Designing a minibinder against an SRPBCC family protein

Our target was an SRPBCC family protein from Rhodobacterales. The site spanned helix, strand and loop, mixing hydrophobic patches with acidic and basic side chains. The binder had 66 residues and faced it with two helices.

Target sequence: MTSIAKFSAFAAGLLCATSAWPADFQVKRSLELPSSTPLVWQQIGDFCDIDDWHPKVSSCALKAMDGSLVRVLTTDTGEEVTQKRIAREEGLSYTYKTVSSSLPIEKFTATLSVQPGETLLIEWIANFSSDDPDMESVVVDDIEAGLSAIERILASR

Starting binder: NKDEEQLEEIIMSIRFLFQKFQKLMQALQDFQEGESDDDKVEFMDSLEQFLSQYKFLLNLIQEFLQ

Here is the predicted structure of the unmutated complex.
Amino acid sequence: MTSIAKFSAFAAGLLCATSAWPADFQVKRSLELPSSTPLVWQQIGDFCDIDDWHPKVSSCALKAMDGSLVRVLTTDTGEEVTQKRIAREEGLSYTYKTVSSSLPIEKFTATLSVQPGETLLIEWIANFSSDDPDMESVVVDDIEAGLSAIERILASR
Amino acid sequence: NKDEEQLEEIIMSIRFLFQKFQKLMQALQDFQEGESDDDKVEFMDSLEQFLSQYKFLLNLIQEFLQ
């Protein structure tokens, strides 16, 4: 009698845990450079430039998807990621969403931008949801690796 | 001095514009030969990049001449 009730309570608890909603994340990182740093967007702002500057991207190819600009990335581990450009501000920013990825990440959108001013600010913002709480760290690591590489490329001039 | 730095930036921007033009001509040739949707998107993206670089150069020249 009491043993049956314990099994029922355990099973109900396990089912509740598996029905949890995915969490929403925002990752925002920035890089400050001297305002005199030349030709920044001209070196990073093309949609497939990312395979030239991002250490975790080994190749990039442009494709069409329903008349939209899409990039297909191959990562340093051989994974494919497909991303659609959904907005841009000429010379300043582009916004994209992930269409296909092997990671358990949903509704991924991101903006890479350059903001002139007293200093030149490069900013990368990502919004996504995931069932896996480790995905925030994975996205942070990817964004920070990219910004660190941009800093090295631009600062070495 | 500031004038030398601005002129150097203009000169480098001209070099980038020429590189974008060469890429644009290659993408145009590829599209003419293949006529695929992927070739069309690559050509249109190369044209976008060239025009953006051209506008950037004009803004640099305008700032230098003010």
């Amino acid at each position: 009698m009491t043993s049956i009730a314990k099994f029922s309570a355990f099973a109900a608890g396990l089912l509740c845990a598996t029905s949890a909603w995915p969490a929403d994340f925002q990752v925002k990182r920035s890089l400050e450079l001297p305002s005199s740093t030349p030709l920044v967007w001209q070196q990073i702002g093309d949609f497939c430039d990312i395979d030239d500057w991002h250490p975790k991207v080994s190749s990039c190819a442009l494709k069409a998807m329903d008349g939209s600009l899409v990039r297909v990335l191959t990562t340093d581990t051989g994974e494919e990621v497909t991303q659609k450009r959904i907005a841009r501000e000429e010379g300043l920013s582009y916004t994209y969403k992930t269409v296909s990825s092997s990671l358990p990440i949903e509704k991924f959108t991101a903006t890479l931008s350059v903001q002139p001013g007293e200093t030149l600010l490069i900013e990368w913002i990502a919004n996504f949801s995931s069932d896996d709480p480790d995905m925030e760290s994975v996205v942070v690591d990817d964004i920070e690796a990219g910004l660190s590489a941009i800093e090295r490329i631009l600062a070495s001039r | 001095n500031k004038d030398e730095e601005q002129l150097e930036e203009i000169i480098m921007s001209i070099r980038f514009l020429f590189q974008k033009f060469q890429k644009l001509m290659q993408a145009l040739q590829d599209f003419q030969e293949g006529e695929s949707d992927d070739d069309k998107v690559e050509f249109m993206d190369s044209l976008e990049q060239f025009l953006s670089q051209y506008k950037f150069l004009l803004n640099l020249i305008q700032e230098f001449l003010q």

Every structure and effect on binding here came from computation rather than a laboratory test. Each variant was made by substitutions in the running best binder, and these were carried forward only if the variant outranked it.

1. We begin with Q49A and L51A, both in helix 2. This variant was predicted to associate with the target about as readily as the running best, our starting design. Binder Gln49 had rested against target Asp46, which alanine scarcely reached, while position 51 made no lasting contact either way. Neither large side chain seemed essential.

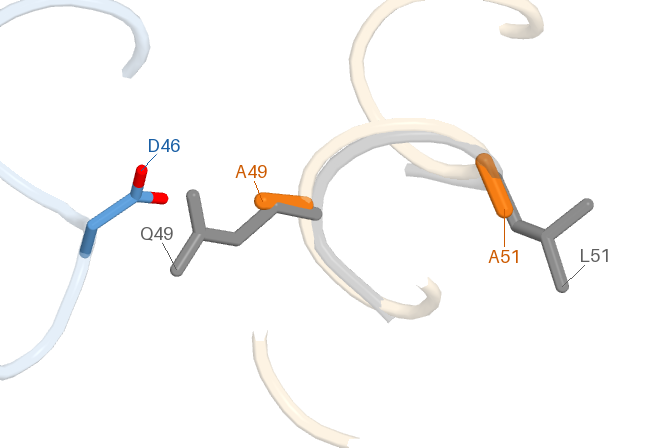
Q49A and L51A near target Asp46, with old side chains gray, new ones orange and target residues blue. Each close-up shows one of several predicted models, with close polar atoms joined by dashes; the discussion ignores those that don't recur across predictions.

2. Next came S52H and Q53H, in helix 2. Benchmarked against the running best, the variant ranked lower for predicted binding. Binder Ser52 had lain against target Glu90, and His52 added a hydrogen bond to it. Binder Gln53 had grazed target Gln42; His53 packed there and hydrogen-bonded to target Asp46. Elsewhere, binder Lys20 gained target Asp49, but binder Glu48 lost its salt bridge to target Arg85. Perhaps accommodating the rings cost more than their bonds returned.

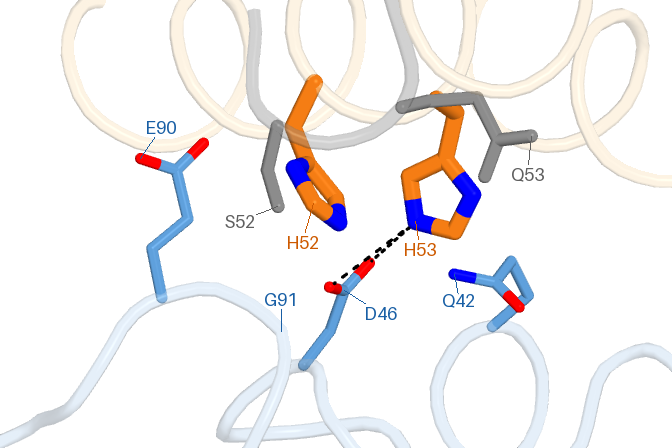
S52H and Q53H with target Gln42, Asp46 and Glu90.

3. The M12L, E42D variant was set against the running best, and its predicted binding was inferior. In helix 1, binder Leu12 met target Leu39 just as methionine had. In helix 2, binder Asp42 only brushed target Leu62, like the glutamate before it. Binder Asp45 slipped off target Leu69, but the contacts did not reveal which substitution was responsible.

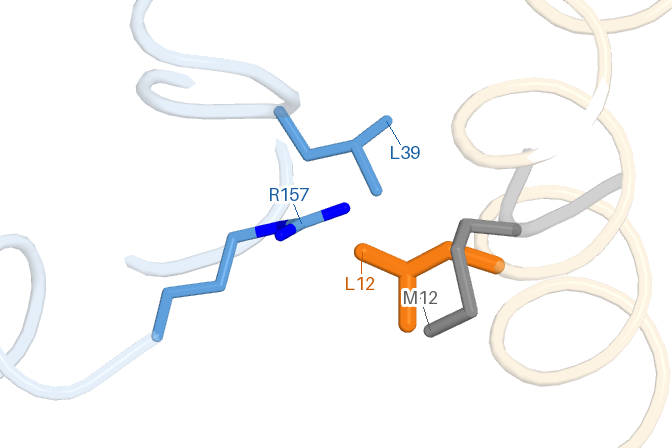
M12L with target Leu39 and Arg157.

4. With D45A and E48Q in helix 2, the binder was predicted to associate far less readily than the running best. Binder Asp45 had sat against target Leu62 and Leu69, and binder Glu48 had formed salt bridges with target Arg85 and Arg88. The variant could not be placed reliably on the target. Removing both negative charges opposite those arginines was a plausible cause, though this variant could not separate them.

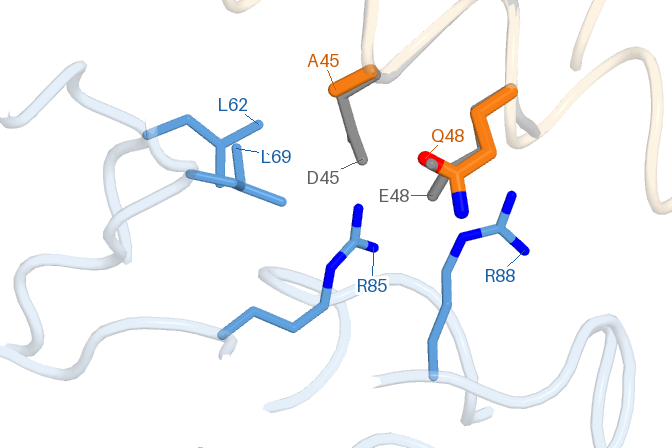
D45A and E48Q laid onto the earlier design's pose, with target Leu62, Leu69, Arg85 and Arg88.

5. Now take D38P and D45E, again in helix 2. Benchmarked against the running best, this variant ranked lower for predicted binding. Binder Asp38 had made a salt bridge to target Lys63 and a hydrogen bond to the backbone of target Ala64. Proline could offer neither, while glutamate lengthened the binder side chain beside target Leu62 and Leu69. The binding pose was uncertain, so either might have been at fault.

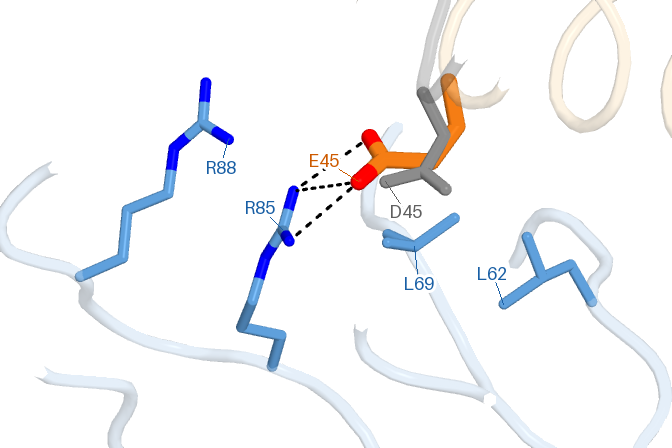
D45E with target Leu62, Leu69, Arg85 and Arg88.

6. The K20E, D45E variant was set against the running best, and its computed binding was far inferior. Again, no dependable pose emerged. Binder Lys20, in helix 1, had paired with target Asp46, so glutamate would be expected to turn attraction into repulsion. The longer acid at binder position 45 might have added to the penalty.

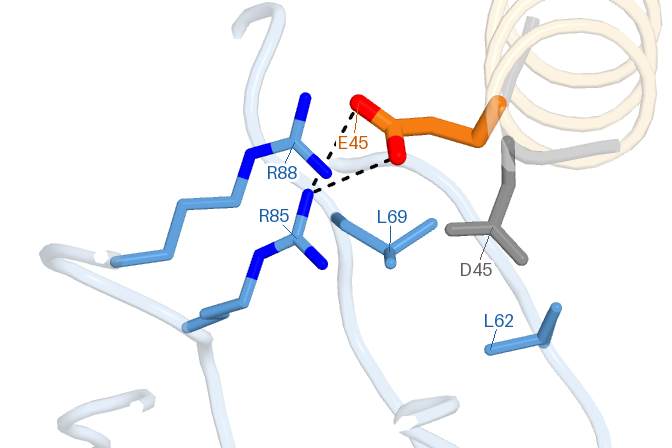
D45E beside target Leu62 and Leu69 and the arginines Arg85 and Arg88.

7. With E9N in helix 1 and E42V in helix 2, the binder was predicted to associate far more readily than the running best. Binder Asn9 kept the glutamate's contact with target Pro38 and added a hydrogen bond to target Arg157. Where binder Glu42 had only skimmed target Leu62, Val42 packed against Leu62 and Lys63, plausibly a better match for a leucine and a lysine's hydrocarbon stem. Binder Val41 reached target Gly67, while binder Asp38 traded its Lys63 contacts and backbone hydrogen bond for packing on target Ala64. Neither substitution could be credited alone. Both were carried forward in the new running best, where binder Asp45 paired with target Arg85.

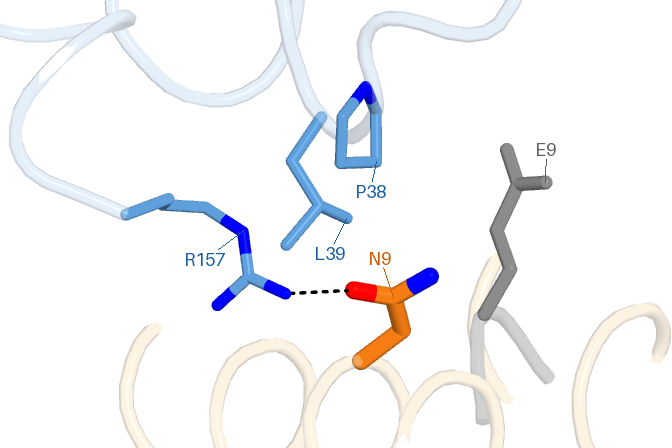
E9N with target Pro38, Leu39 and Arg157.

8. Next were F18A in helix 1 and Q49G in helix 2. Benchmarked against the new running best, the variant ranked lower for predicted binding. Binder position 18 had no stable target contact before or after, and Gly49 gave up the glutamine's contact with target Asp46. Binder Asp45 gained target Arg88, but binder Val41 left target Leu69. Since alanine had been tolerated at 49, glycine might have loosened the helix; losing the phenylalanine could also have weakened the fold.

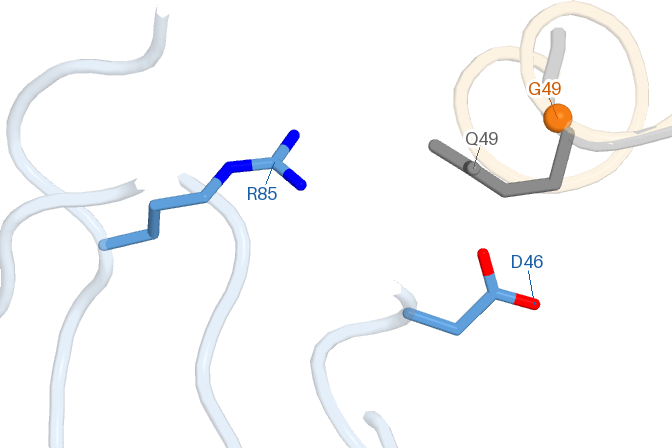
Q49G with target Asp46 and Arg85.

9. The E8R, D45E, L60F variant was set against the running best, and its modelled binding was inferior. Binder position 8, previously clear of the target, now put a positive charge near target Arg157. Binder Glu45 kept the aspartate's contacts with target Leu69 and Arg85 and added a salt bridge to Arg88. Binder Phe60 packed against target Leu39, which leucine had hardly reached, but binder Phe56 lost that contact and binder Val41 lost Leu69. Repulsion and displaced packing might have outweighed the gains.

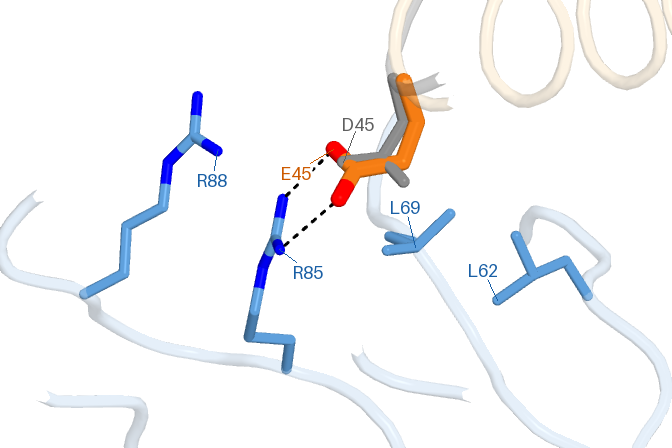
D45E among target Leu62, Leu69, Arg85 and Arg88.

10. With E8V and K23S in helix 1 and L60F in helix 2, the binder was predicted to associate less readily than the running best. Binder Val8 came just within reach of target Arg157, and binder Phe60 again met target Leu39. Binder Lys23 had hovered near target Asp49 and Asp52, whereas serine made no contact. Losing a positive charge beside those acids might have mattered, though it was not isolated.

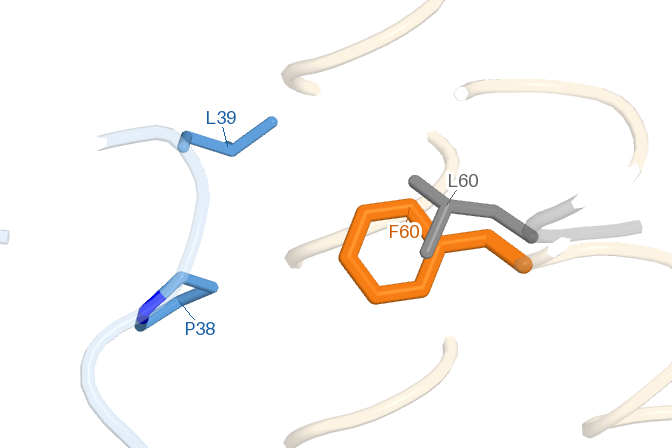
L60F with target Pro38 and Leu39.

11. Consider N9Y, V41M and D45W, each a larger side chain. Benchmarked against the running best, this variant ranked far lower for predicted binding. Binder Tyr9 stayed on target Pro38 but lost the hydrogen bond to Arg157. Binder Met41 kept target Ala64 and Gly67 but lost Leu69. Binder Trp45 spread over target Ala64, Ser68 and Leu69, at the price of the Arg85 salt bridge. New contacts appeared along helix 1, yet these and the added bulk apparently could not replace what was lost.

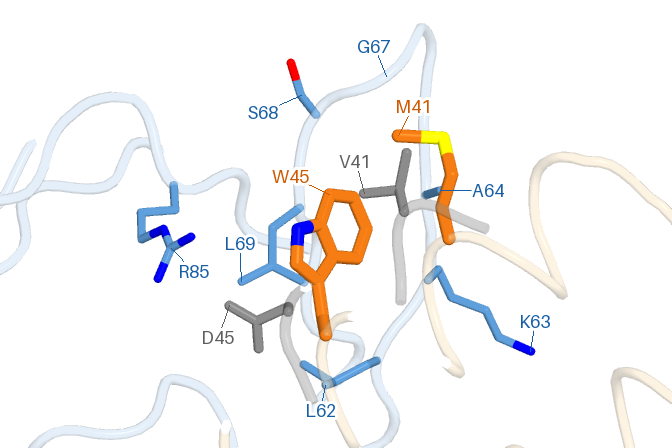
D45W and V41M with target Ala64, Gly67, Ser68, Leu69 and Arg85.

12. The D38I, V41M, Q53H variant, all in helix 2, was set against the running best, and its predicted binding was inferior. Binder Ile38 lay on target Ala64 as aspartate had. Binder Met41 exchanged target Leu69 for Ser68, and binder His53 kept target Gln42 while adding a hydrogen bond to Asp46. Methionine had now missed Leu69 twice, hinting that compact valine fitted better, but the contacts did not settle the cause.

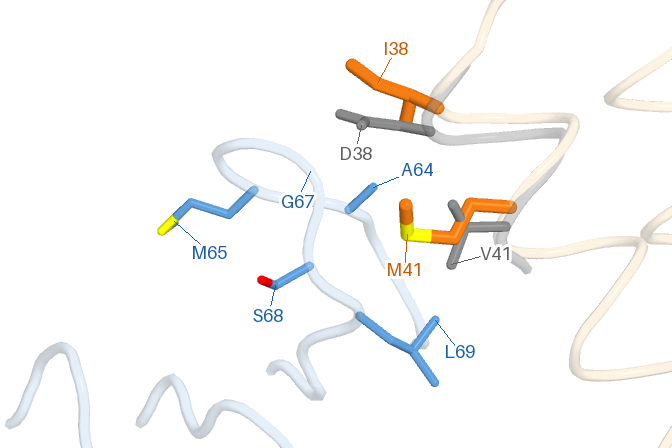
V41M and D38I with target Ala64, Gly67, Ser68 and Leu69.

13. With F16I in helix 1, and D37E and E48Q in helix 2, the binder was predicted to associate more readily than the running best. Binder Ile16 kept the phenylalanine's contacts with target Leu39 and Gln43 but released Gln42. Binder position 37 stayed clear of the target. Binder Gln48 replaced the salt bridge to target Arg88 with a hydrogen bond, and binder Val41 lost target Leu69. The contacts offered no clear explanation for the gain. However, E48Q was evidently tolerable here, casting suspicion on D45A in variant 4. All three substitutions were carried forward, and in this new running best binder Lys23 paired with target Asp49.

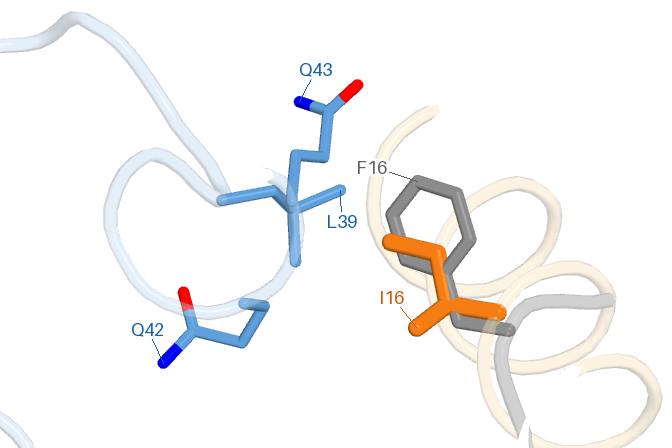
F16I with target Leu39, Gln42 and Gln43.

14. Then came D38T and S46R, in helix 2. Benchmarked against the running best, the variant ranked about equally for predicted binding. Where binder Asp38 had packed on target Ala64, threonine hydrogen-bonded to its backbone and leaned on target Lys63. Binder Arg46 grazed target Asp46 and Leu62, which serine had not reached. Binder Glu37 and Val41 gained contacts, while binder Lys23 lost target Asp49 and binder Val42 lost Lys63. These exchanges seemed to cancel, and neither substitution was kept.

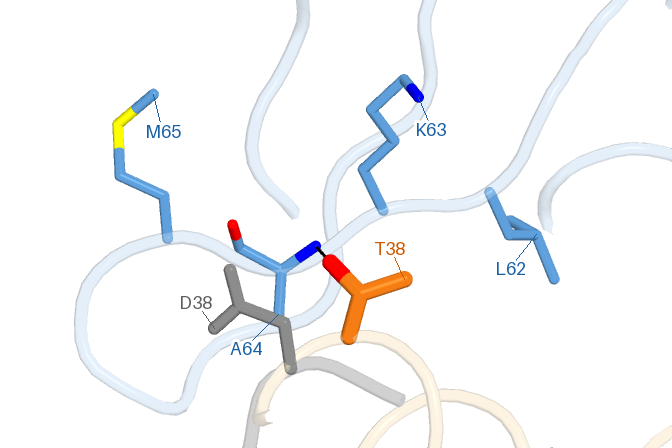
D38T with target Leu62, Lys63, Ala64 and Met65.

15. The D38T, Q49G variant was set against the running best, and its computed binding was inferior. Binder Thr38 made the same contacts as in variant 14, while binder Gly49 again abandoned target Asp46. With threonine tolerated before, glycine was the likelier culprit, consistent with its poor ability to stabilize a helix.

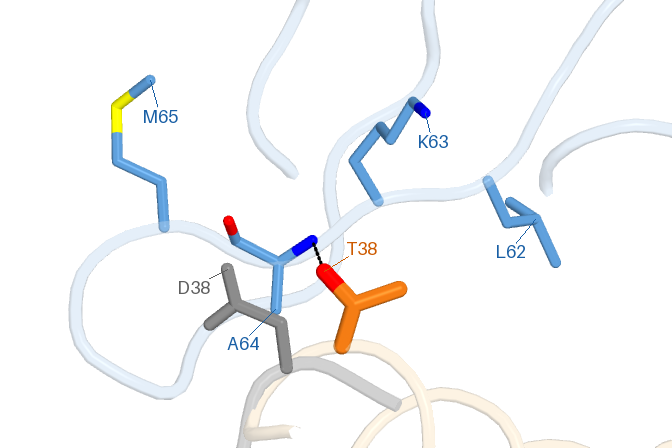
D38T beside target Lys63 and Ala64.

16. With D45S and Q53V in helix 2, the binder was predicted to associate far less readily than the running best. Binder Ser45 still touched target Leu69 but lost the salt bridge to Arg85. Binder Val53 met target Gln42 as glutamine had, while neighboring binder Ser52 lost its hydrogen bond to target Glu90. Removing the charge at 45 had again accompanied a large drop, although valine, a poor helix former, might have contributed.

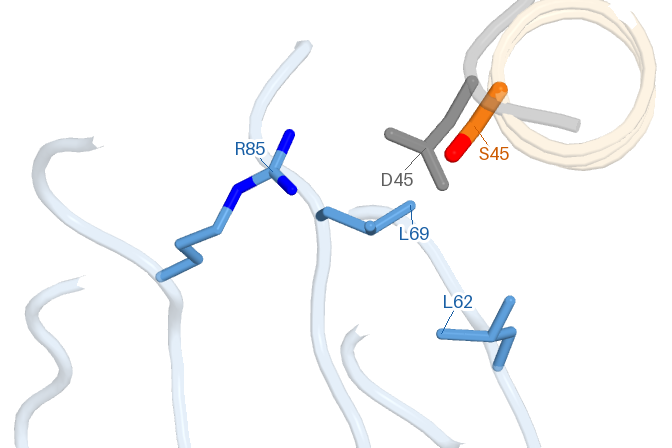
D45S with target Leu62, Leu69 and Arg85.

17. Take N9R and K23R in helix 1, with D38F in helix 2. Benchmarked against the running best, this variant ranked far lower for predicted binding. Binder Arg9 and Phe38 retained their predecessors' contacts with target Pro38 and Ala64, respectively. Binder Arg23 extended the lysine's salt bridge with target Asp49 to Asp46 and Asp52 as well. The contacts did not explain the drop, though positive charge near target Arg157 or bulk at binder position 38 might have been unfavorable.

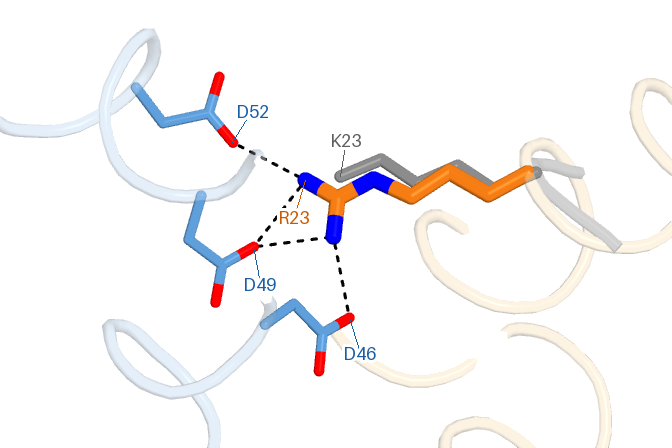
K23R with target Asp46, Asp49 and Asp52.

The best design overall was variant 13, carrying E9N, F16I, D37E, E42V and E48Q. It ranked far above the start for predicted binding, with a confidently modelled interface.

Final binder: NKDEEQLENIIMSIRILFQKFQKLMQALQDFQEGESEDDKVVFMDSLQQFLSQYKFLLNLIQEFLQ

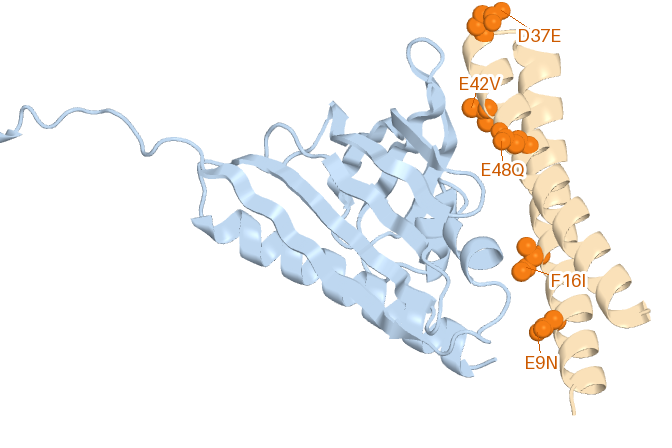
The whole final complex, with the target pale blue, the binder pale orange and side chains that differ from the start shown as orange spheres.

So what did this target want? Bearing in mind that substitutions were always tested in combination, the predictions favored hydrophobic side chains in two places: binder Met12, Ile16 and Phe56 around target Leu39, and compact binder Val41 and Val42 against target Leu62, Lys63, Ala64 and Gly67. They favored positive binder Lys20 and Lys23 opposite target Asp46 and Asp49. Most consistently, they favored binder Asp45 beside target Leu69 and Arg85: every variant that replaced it ranked lower, and far lower whenever the charge was removed.

Neutral polar residues suited the remaining contacts, with binder Asn9 at target Pro38, Gln48 at Arg88, Ser52 at Glu90 and Gln53 at Gln42. On the binder, the predictions argued against an acid at 20, glycine at 49, positive charge at 8 or 9, and added bulk at 9, 38, 41, 53 or 60. Extra salt bridges and hydrogen bonds were no guarantee of better predicted binding.